# Changing a nanobody against a UTRA domain-containing protein

The target was a UTRA domain-containing protein from Lactobacillus helsingborgensis.

Target sequence: MAESGWIETGRIHYGSDNPYYFEIYHFEKEYLPETLNRNFSEESLRVFLDKTYNIQWSYALQESHSIVSDKQISELLKVEQGTLILWIKRVSFDIHDSPREYVNTYYLADKYYLEIELTI

Starting nanobody, numbered sequentially rather than by an antibody scheme: EVQLVESGGGVVQPGGSLRLSCAASGSDFRAIISAWYRQAPGKQRELVALIAEGDFIYSADSVKGRFTISRVNAKDTVYLQMNSLRPEDTALYYCYMLLKIGGTFLDYWGQGTLVTVSS

Modelled complex:
């Protein structure tokens, strides 16, 4: 039988030649061989998981935080300590309310913004 | 061999309060996600409240302002404080946790604790 459980993986994403953001991903181990051998954007990964593993995504819960980079974040993003970071935390759920993904993403704040459209 | 043990369920009148607790057995784990779900007879299981590492907290709209999820500093026990209980809160309440144990991340479900709100 396949081993059950989740995995934690880190990825650094580049614009041109410079780091742009990095993320720490948690998701089920079952998807590991396919996800690690592909270069996905975050949205492409969700579409792939839906099509390949029938993860019927329903909604996500997200928090956005402003922080300053510590030593570790600064080394990963090749910036000085104390650089402004937009920190996004997200839990994503399937149609059965089961959490299927937990992601922490760290963006260089001067190179990224959130655009939100609210409807009533 | 981690097991989640829920407690605190029972019978209570409308307007009353209960505090559910969920303890994970074992040592040296880190809780990534902890949550309470509930399932009423004939209905689908639904998320009630969630707390994730880094102080991410969520409560469903149906319980917002009445139920509060929390955890102790050791991250081995998760609570659901339920105030102003209503008959529609009657359900089997399940604990869920995603734990890091050593180098492994595993999720667990409890067996459930019954909450009955009736006159």
């Amino acid at each position: 039988m396949a081993e059950s459980g989740w995995i934690e993986t880190g990825r650094i994403h580049y614009g041109s030649d410079n780091p742009y953001y990095f993320e720490i991903y948690h998701f089920e181990k079952e998807y590991l061989p396919e996800t690690l051998n592909r270069n996905f954007s975050e949205e492409s990964l969700r579409v792939f998981l839906d099509k390949t593993y029938n993860i019927q995504w329903s909604y996500a819960l997200q928090e956005s935080h402003s922080i300053v980079s510590d030593k570790q974040i600064s080394e990963l993003l090749k910036v000085e300590q104390g650089t402004l970071i937009l920190w996004i935390k997200r839990v994503s759920f399937d149609i059965h309310d089961s959490p299927r993904e937990y992601v922490n993403t760290y963006y260089l704040a001067d190179k990224y913004y959130l655009e939100i459209e609210l409807t009533i | 061999e981690v097991q989640l043990v829920e407690s605190g369920g029972g019978v209570v009148q409308p307007g009353g309060s209960l505090r559910l607790s969920c303890a994970a057995s074992g040592s040296d784990f880190r809780a990534i996600i902890s949550a309470w779900y509930r399932q009423a007879p004939g209905k689908q299981r639904e998320l009630v409240a969630l707390i994730a590492e880094g102080d991410f907290i969520y409560s469903a709209d149906s319980v917002k302002g009445r139920f509060t999820i929390s955890r102790v500093n050791a991250k081995d026990t998760v609570y659901l404080q339920m105030n102003s209980l209503r008959p529609e809160d009657t359900a089997l309440y399940y604990c869920y946790m995603l734990l890091k144990i050593g180098g492994t991340f595993l999720d667990y479900w409890g067996q459930g604790t019954l909450v009955t709100v009736s006159s």

All structures and effects on binding were predicted by computer, not measured.

## Gly54 to Ala and Tyr58 to Met

In the nanobody's CDR2 loop, the Gly54 backbone hydrogen-bonded to target Lys89, and Tyr58 rested on target Leu61. With Ala and Met in their places, the modelled interface deteriorated. The mutant had no reliable pose to show which change was responsible, and the starting nanobody remained the parent sequence.

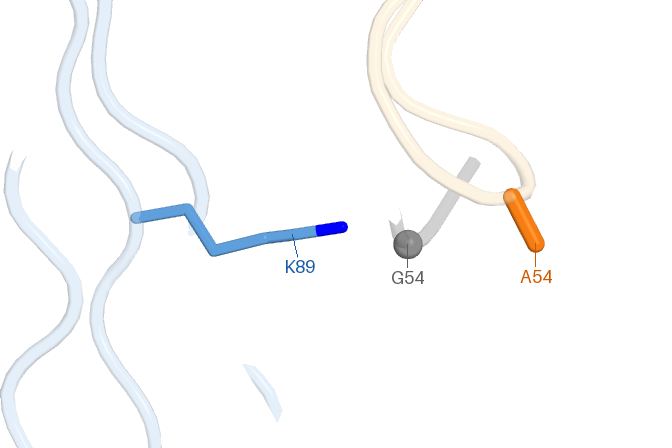
Gly54 to Ala beside target Lys89, with the old side chain gray, the new one orange and target residues blue. Only one of the repeated predictions is pictured each time, with dashes for its possible hydrogen bonds; the text goes by what most predictions agree on, which may be fewer bonds.

## Ile32 to Leu and Phe56 to Met

Ile32 in CDR1 touched target His26 and Tyr102, while Phe56 in CDR2 covered target Leu61, Gln62, Glu63, Lys89 and Val91. The modelled interface improved, and this mutant became the parent sequence.

Leu32 kept both partners, and Met56 kept all but Val91, which nanobody Ile33 picked up. Nanobody Arg30 lost its salt bridge to target Glu8. Flexible methionine may have let the loops settle differently, though neither change was tested alone.

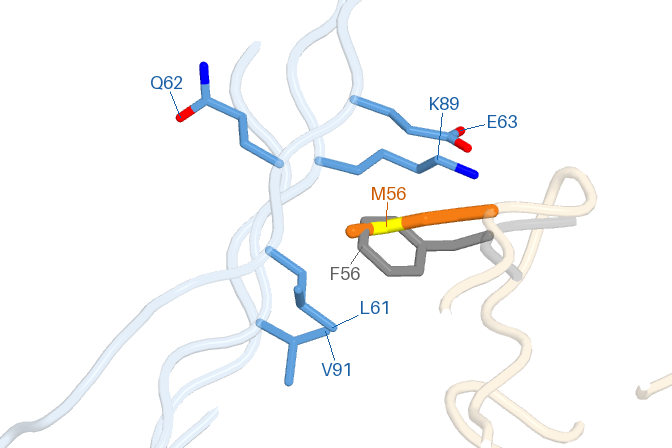
Phe56 to Met among target Leu61, Gln62, Glu63, Lys89 and Val91.

## Ile33 to Leu

Ile33 in CDR1 lay against target Val91 and Tyr102. Leucine left the modelled interface essentially unchanged and was not kept. It reached the same residues, suggesting that either branching pattern fitted here.

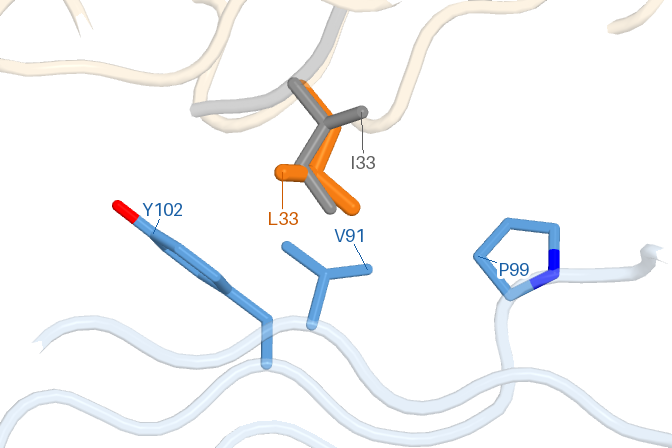
Ile33 to Leu with target Val91, Pro99 and Tyr102.

## Gly54 to Asn and Asp107 to Tyr

Gly54 now only grazed target Lys89. Asp107 in CDR3 hydrogen-bonded to target Ser4 and Trp6, near the like-charged target Glu28. The modelled interface held level, so the parent sequence stayed.

Asn54 formed hydrogen bonds to target Lys89, Tyr102 and Asn104, whereas Tyr107 merely brushed target Ser4. Gains in one loop may have offset losses in the other.

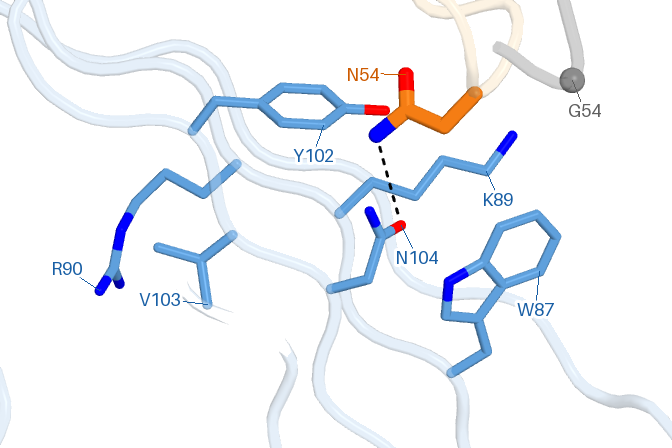
Gly54 to Asn with target Trp87, Lys89, Tyr102 and Asn104.

## Leu32 to Thr, Met56 to Arg and Leu98 to Ile

Leu32 contacted target His26 and Tyr102, Met56 spanned target Leu61 through Glu63 and Lys89, and Leu98 in CDR3 leaned on target Trp6. This combination made the modelled interface deteriorate sharply and was dropped.

No dependable pose emerged. Less nonpolar surface at 32, a positive charge near target Lys89 and altered branching at 98 were all possible causes.

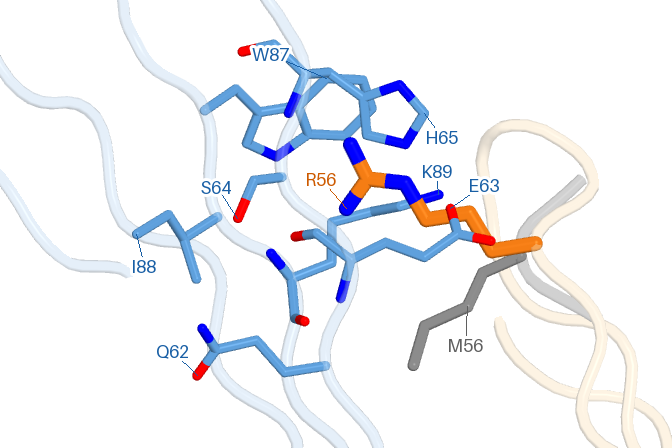
Met56 to Arg, overlaid on the parent's pose, near target Gln62, Glu63, Trp87 and Lys89.

## Asp55 to Gly and Asp107 to Ser

Asp55 in CDR2 scarcely reached target Glu63 and Lys89, while Asp107 bonded to target Ser4 and Trp6. There was little difference in the modelled interface, and neither change was retained.

Gly55 made no lasting contact. Ser107 preserved the backbone pairing with target Ser4 and the hydrogen bond to target Trp6, so these apparently needed no negative charge.

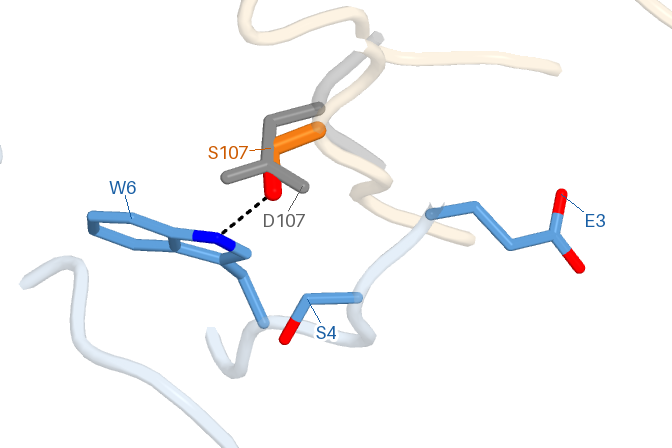
Asp107 to Ser with target Glu3, Ser4 and Trp6.

## Leu32 to Gly, Leu106 to Phe and Asp107 to Thr

Leu32 sat against target His26 and Tyr102. In CDR3, Leu106 touched target Glu3, and Asp107 held target Ser4 and Trp6. The modelled interface deteriorated severely, leaving the parent sequence in place.

The mutant could not be positioned with confidence. Removing the side chain at 32 plausibly left a gap over the target's rings, but the CDR3 changes may also have contributed.

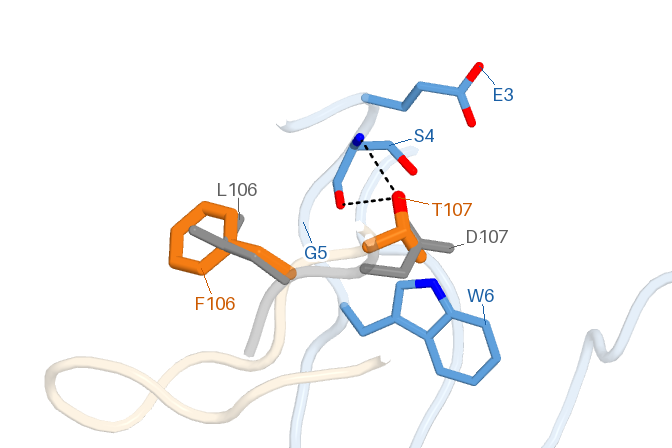
Leu106 to Phe and Asp107 to Thr along target Glu3, Ser4, Gly5 and Trp6.

## Phe105 to Glu

Phe105 in CDR3 paired its backbone with target Trp6 and packed against that residue, Glu8 and His26. With glutamate, the modelled interface stayed about the same, and the parent sequence kept Phe105.

The backbone pairing survived. Glu105 hydrogen-bonded to target His26, and nanobody Lys100 gained a salt bridge to target Glu8. These perhaps compensated for placing a negative charge near that same target glutamate.

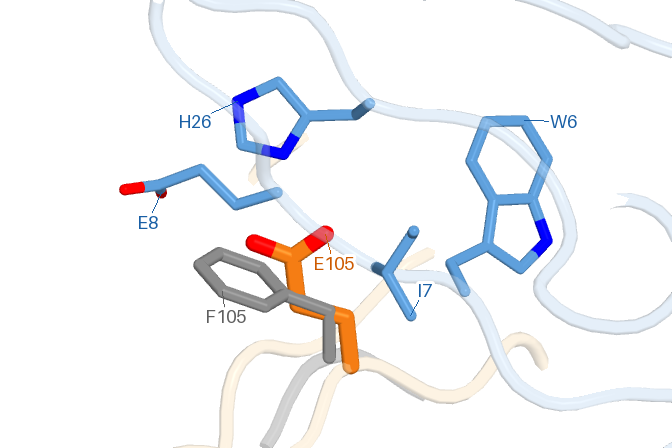
Phe105 to Glu with target Trp6, Glu8 and His26.

## Tyr58 to Phe, Thr104 to Asp and Asp107 to Ser

Tyr58 rested on target Leu61, Thr104 in CDR3 had no stable partner, and Asp107 bonded to target Ser4 and Trp6. Together the changes improved the modelled interface, and all were carried forward.

Phe58 still touched target Leu61, and Asp104 remained free. Ser107 paired its backbone with both target Glu3 and Ser4 and removed a charge near target Glu28. That may have helped, but serine had brought no gain alongside Gly55, so it could not take sole credit.

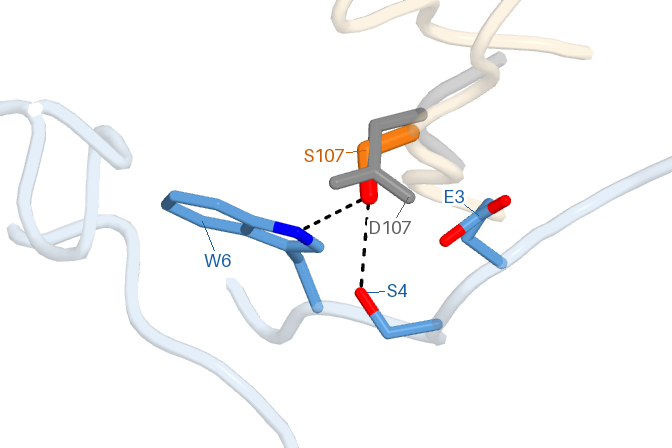
Asp107 to Ser beside target Glu3, Ser4 and Trp6.

## Gly54 to Ala and Phe58 to His

Gly54 lightly touched target Lys89, and Phe58 lay on target Leu61. The modelled interface neither improved nor deteriorated, and the mutant was set aside.

Ala54 skimmed target Trp87 and Lys89, while His58 maintained the contact with target Leu61. Since alanine was tolerated here, the first mutant may have suffered from losing the ring at 58, although its parent sequence differed.

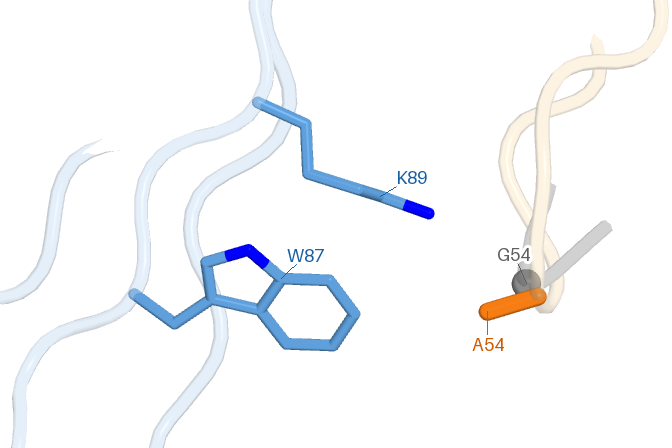
Gly54 to Ala near target Trp87 and Lys89.

## Leu98 to Glu and Tyr108 to Ile

Within CDR3, Leu98 touched target Trp6, and Tyr108 covered target Met1 and Ala2. A large deterioration of the modelled interface followed, and both changes were discarded.

There was no trustworthy pose to inspect. Burying a carboxylate against tryptophan would probably be costly, though the loss of the tyrosine could also have mattered.

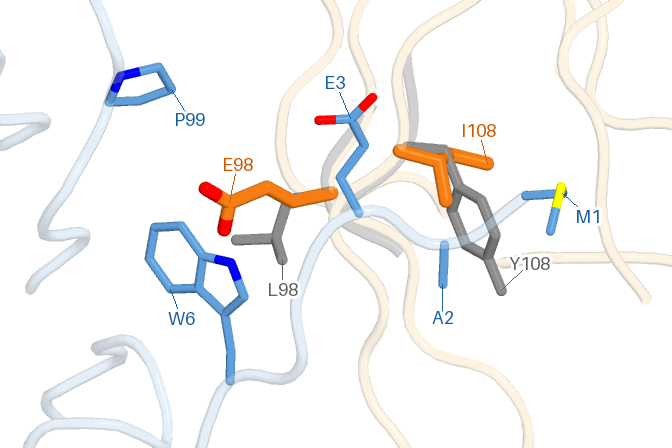
Leu98 to Glu and Tyr108 to Ile, overlaid on the parent's pose, with target Met1, Ala2, Trp6 and Pro99.

## Leu106 to Trp and Tyr108 to Met

Leu106 by now made only glancing contact with target Ser4 and Gly5, while Tyr108 lay over target Met1 and Ala2. The modelled interface improved, giving a new parent sequence.

Trp106 spread across target Glu3, Ser4 and Gly5, whereas Met108 hardly reached the target. Nanobody Trp109 gained contact with target Ala2, and nanobody Leu98 with target Tyr102. A broad indole ring probably suited the backbone left accessible by small residues, but its effect was not isolated.

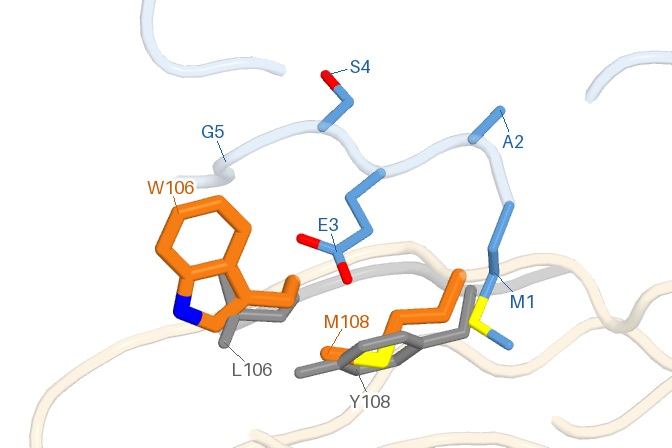
Leu106 to Trp and Tyr108 to Met along target Met1 through Gly5.

## Leu32 to Phe and Met56 to Leu

Leu32 met target His26 and Tyr102, and Met56 ran along target Leu61, Gln62, Glu63 and Lys89. In this mutant the modelled interface deteriorated, so the parent sequence stood.

Phe32 kept the same partners, but Leu56 missed target Gln62, and nanobody Leu98 lost target Tyr102. Shorter reach at 56 or crowding at 32 could have been responsible.

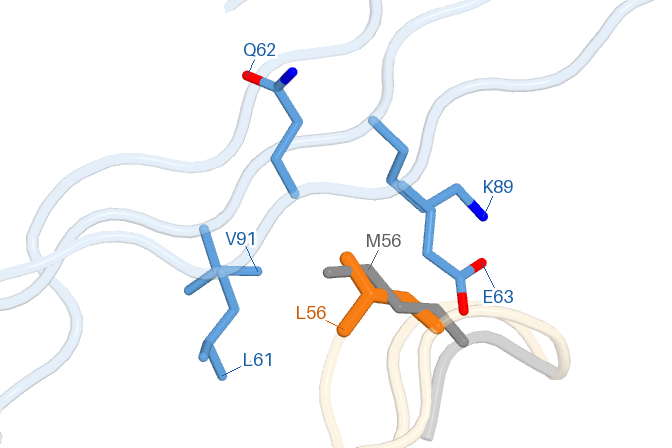
Met56 to Leu among target Leu61, Gln62, Glu63 and Lys89.

## Ala52 to Val

Ala52 in CDR2 only just reached target Tyr102. Valine improved the modelled interface and joined the parent sequence.

Val52 packed against both target Lys89 and Tyr102. As the only change, it earned the credit, most likely because its extra methyl groups filled space beside the lysine's hydrocarbon stem and the tyrosine ring.

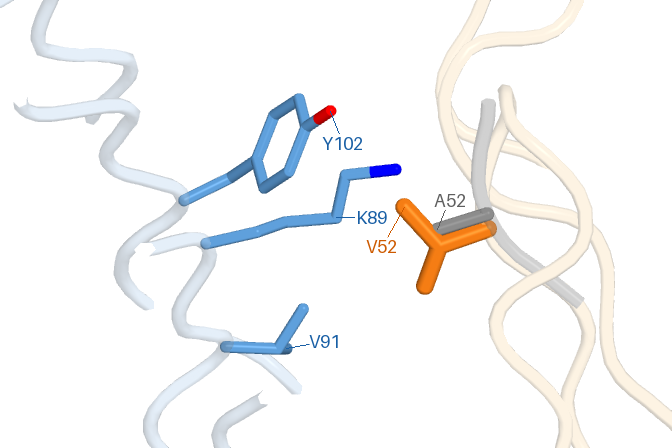
Ala52 to Val with target Lys89, Val91 and Tyr102.

## Ile33 to Ser and Phe105 to Glu

Ile33 contacted target Val91 and Tyr102, and Phe105 lay against target Trp6, Glu8 and His26. The modelled interface deteriorated steeply, and the pair was not adopted.

No convincing pose was found. Because Glu105 alone had been tolerated in an earlier parent sequence, suspicion fell on small, polar Ser33, or on weakening two nonpolar contacts at once.

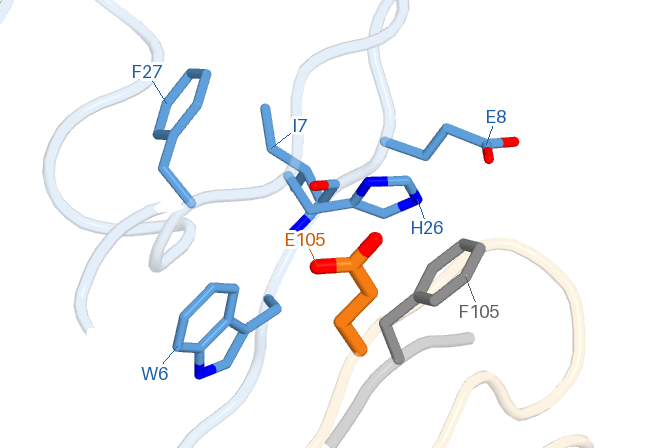
Phe105 to Glu, overlaid on the parent's pose, near target Trp6, Glu8 and His26.

## Leu32 to Tyr and Met56 to Tyr

Leu32 bridged target His26 and Tyr102, while Met56 touched target Leu61 through Glu63 and Lys89. With tyrosine at both positions, the modelled interface deteriorated, and the parent sequence was retained.

Tyr32 lost target His26, Tyr56 lost target Gln62 and Lys89, and nanobody Val52 also parted from that lysine. The rigid rings seemed to fit less closely despite their greater size.

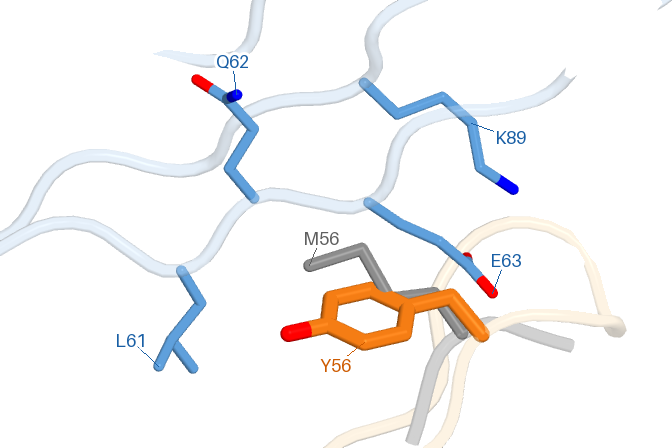
Met56 to Tyr with target Leu61, Gln62, Glu63 and Lys89.

## Leu98 to Lys and Phe105 to Leu

Leu98 touched target Trp6 and Tyr102, and Phe105 covered target Trp6, Glu8 and His26. These changes caused the modelled interface to deteriorate greatly, and neither was kept.

Both new residues still met target Trp6, but Lys98 lost target Tyr102 and Leu105 lost target Glu8. Nanobody Ile33 also left target Val91 and Tyr102. A charge at 98 probably disturbed this nonpolar cluster, and a new salt bridge from nanobody Asp55 to target Lys89 did not make up for the losses.

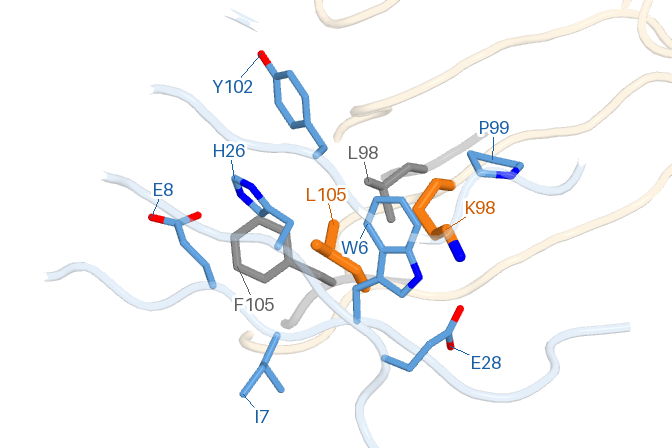
Leu98 to Lys and Phe105 to Leu with target Trp6, Glu8, His26 and Tyr102.

## The resulting nanobody

The best design carried Leu32, Val52, Met56, Phe58, Asp104, Trp106, Ser107 and Met108. Its modelled interface improved greatly over the start and was predicted with moderate confidence.

Final sequence: EVQLVESGGGVVQPGGSLRLSCAASGSDFRALISAWYRQAPGKQRELVALIVEGDMIFSADSVKGRFTISRVNAKDTVYLQMNSLRPEDTALYYCYMLLKIGGDFWSMWGQGTLVTVSS

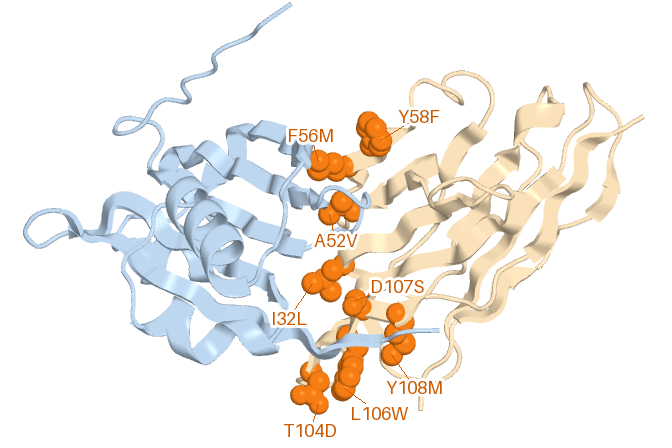
The final complex, with the target pale blue, the nanobody pale orange and changed side chains as orange spheres.

## What this target wants from a binder

The predictions favored medium-sized aliphatic side chains around target Tyr102, supplied by nanobody Leu32, Ile or Leu at 33, Val52 and Leu98. Near target Leu61, they favored flexible Met56 and an aromatic ring at 58. The nanobody's framework residues Tyr37, Arg45 and Leu47 held target Asp97 and Ser98, but were never varied.

Along the target's N-terminal strand, the predictions favored backbone pairing through nanobody positions 105 and 107, with a small, neutral serine at 107 and a broad tryptophan between them. Position 105 tolerated glutamate as a lone change.

They argued against charge at nanobody position 98, very small or aromatic residues at 32, serine at 33, and arginine, leucine or tyrosine at 56. Each of those warnings came from mutants with several changes, so the blame on any single residue remained an inference.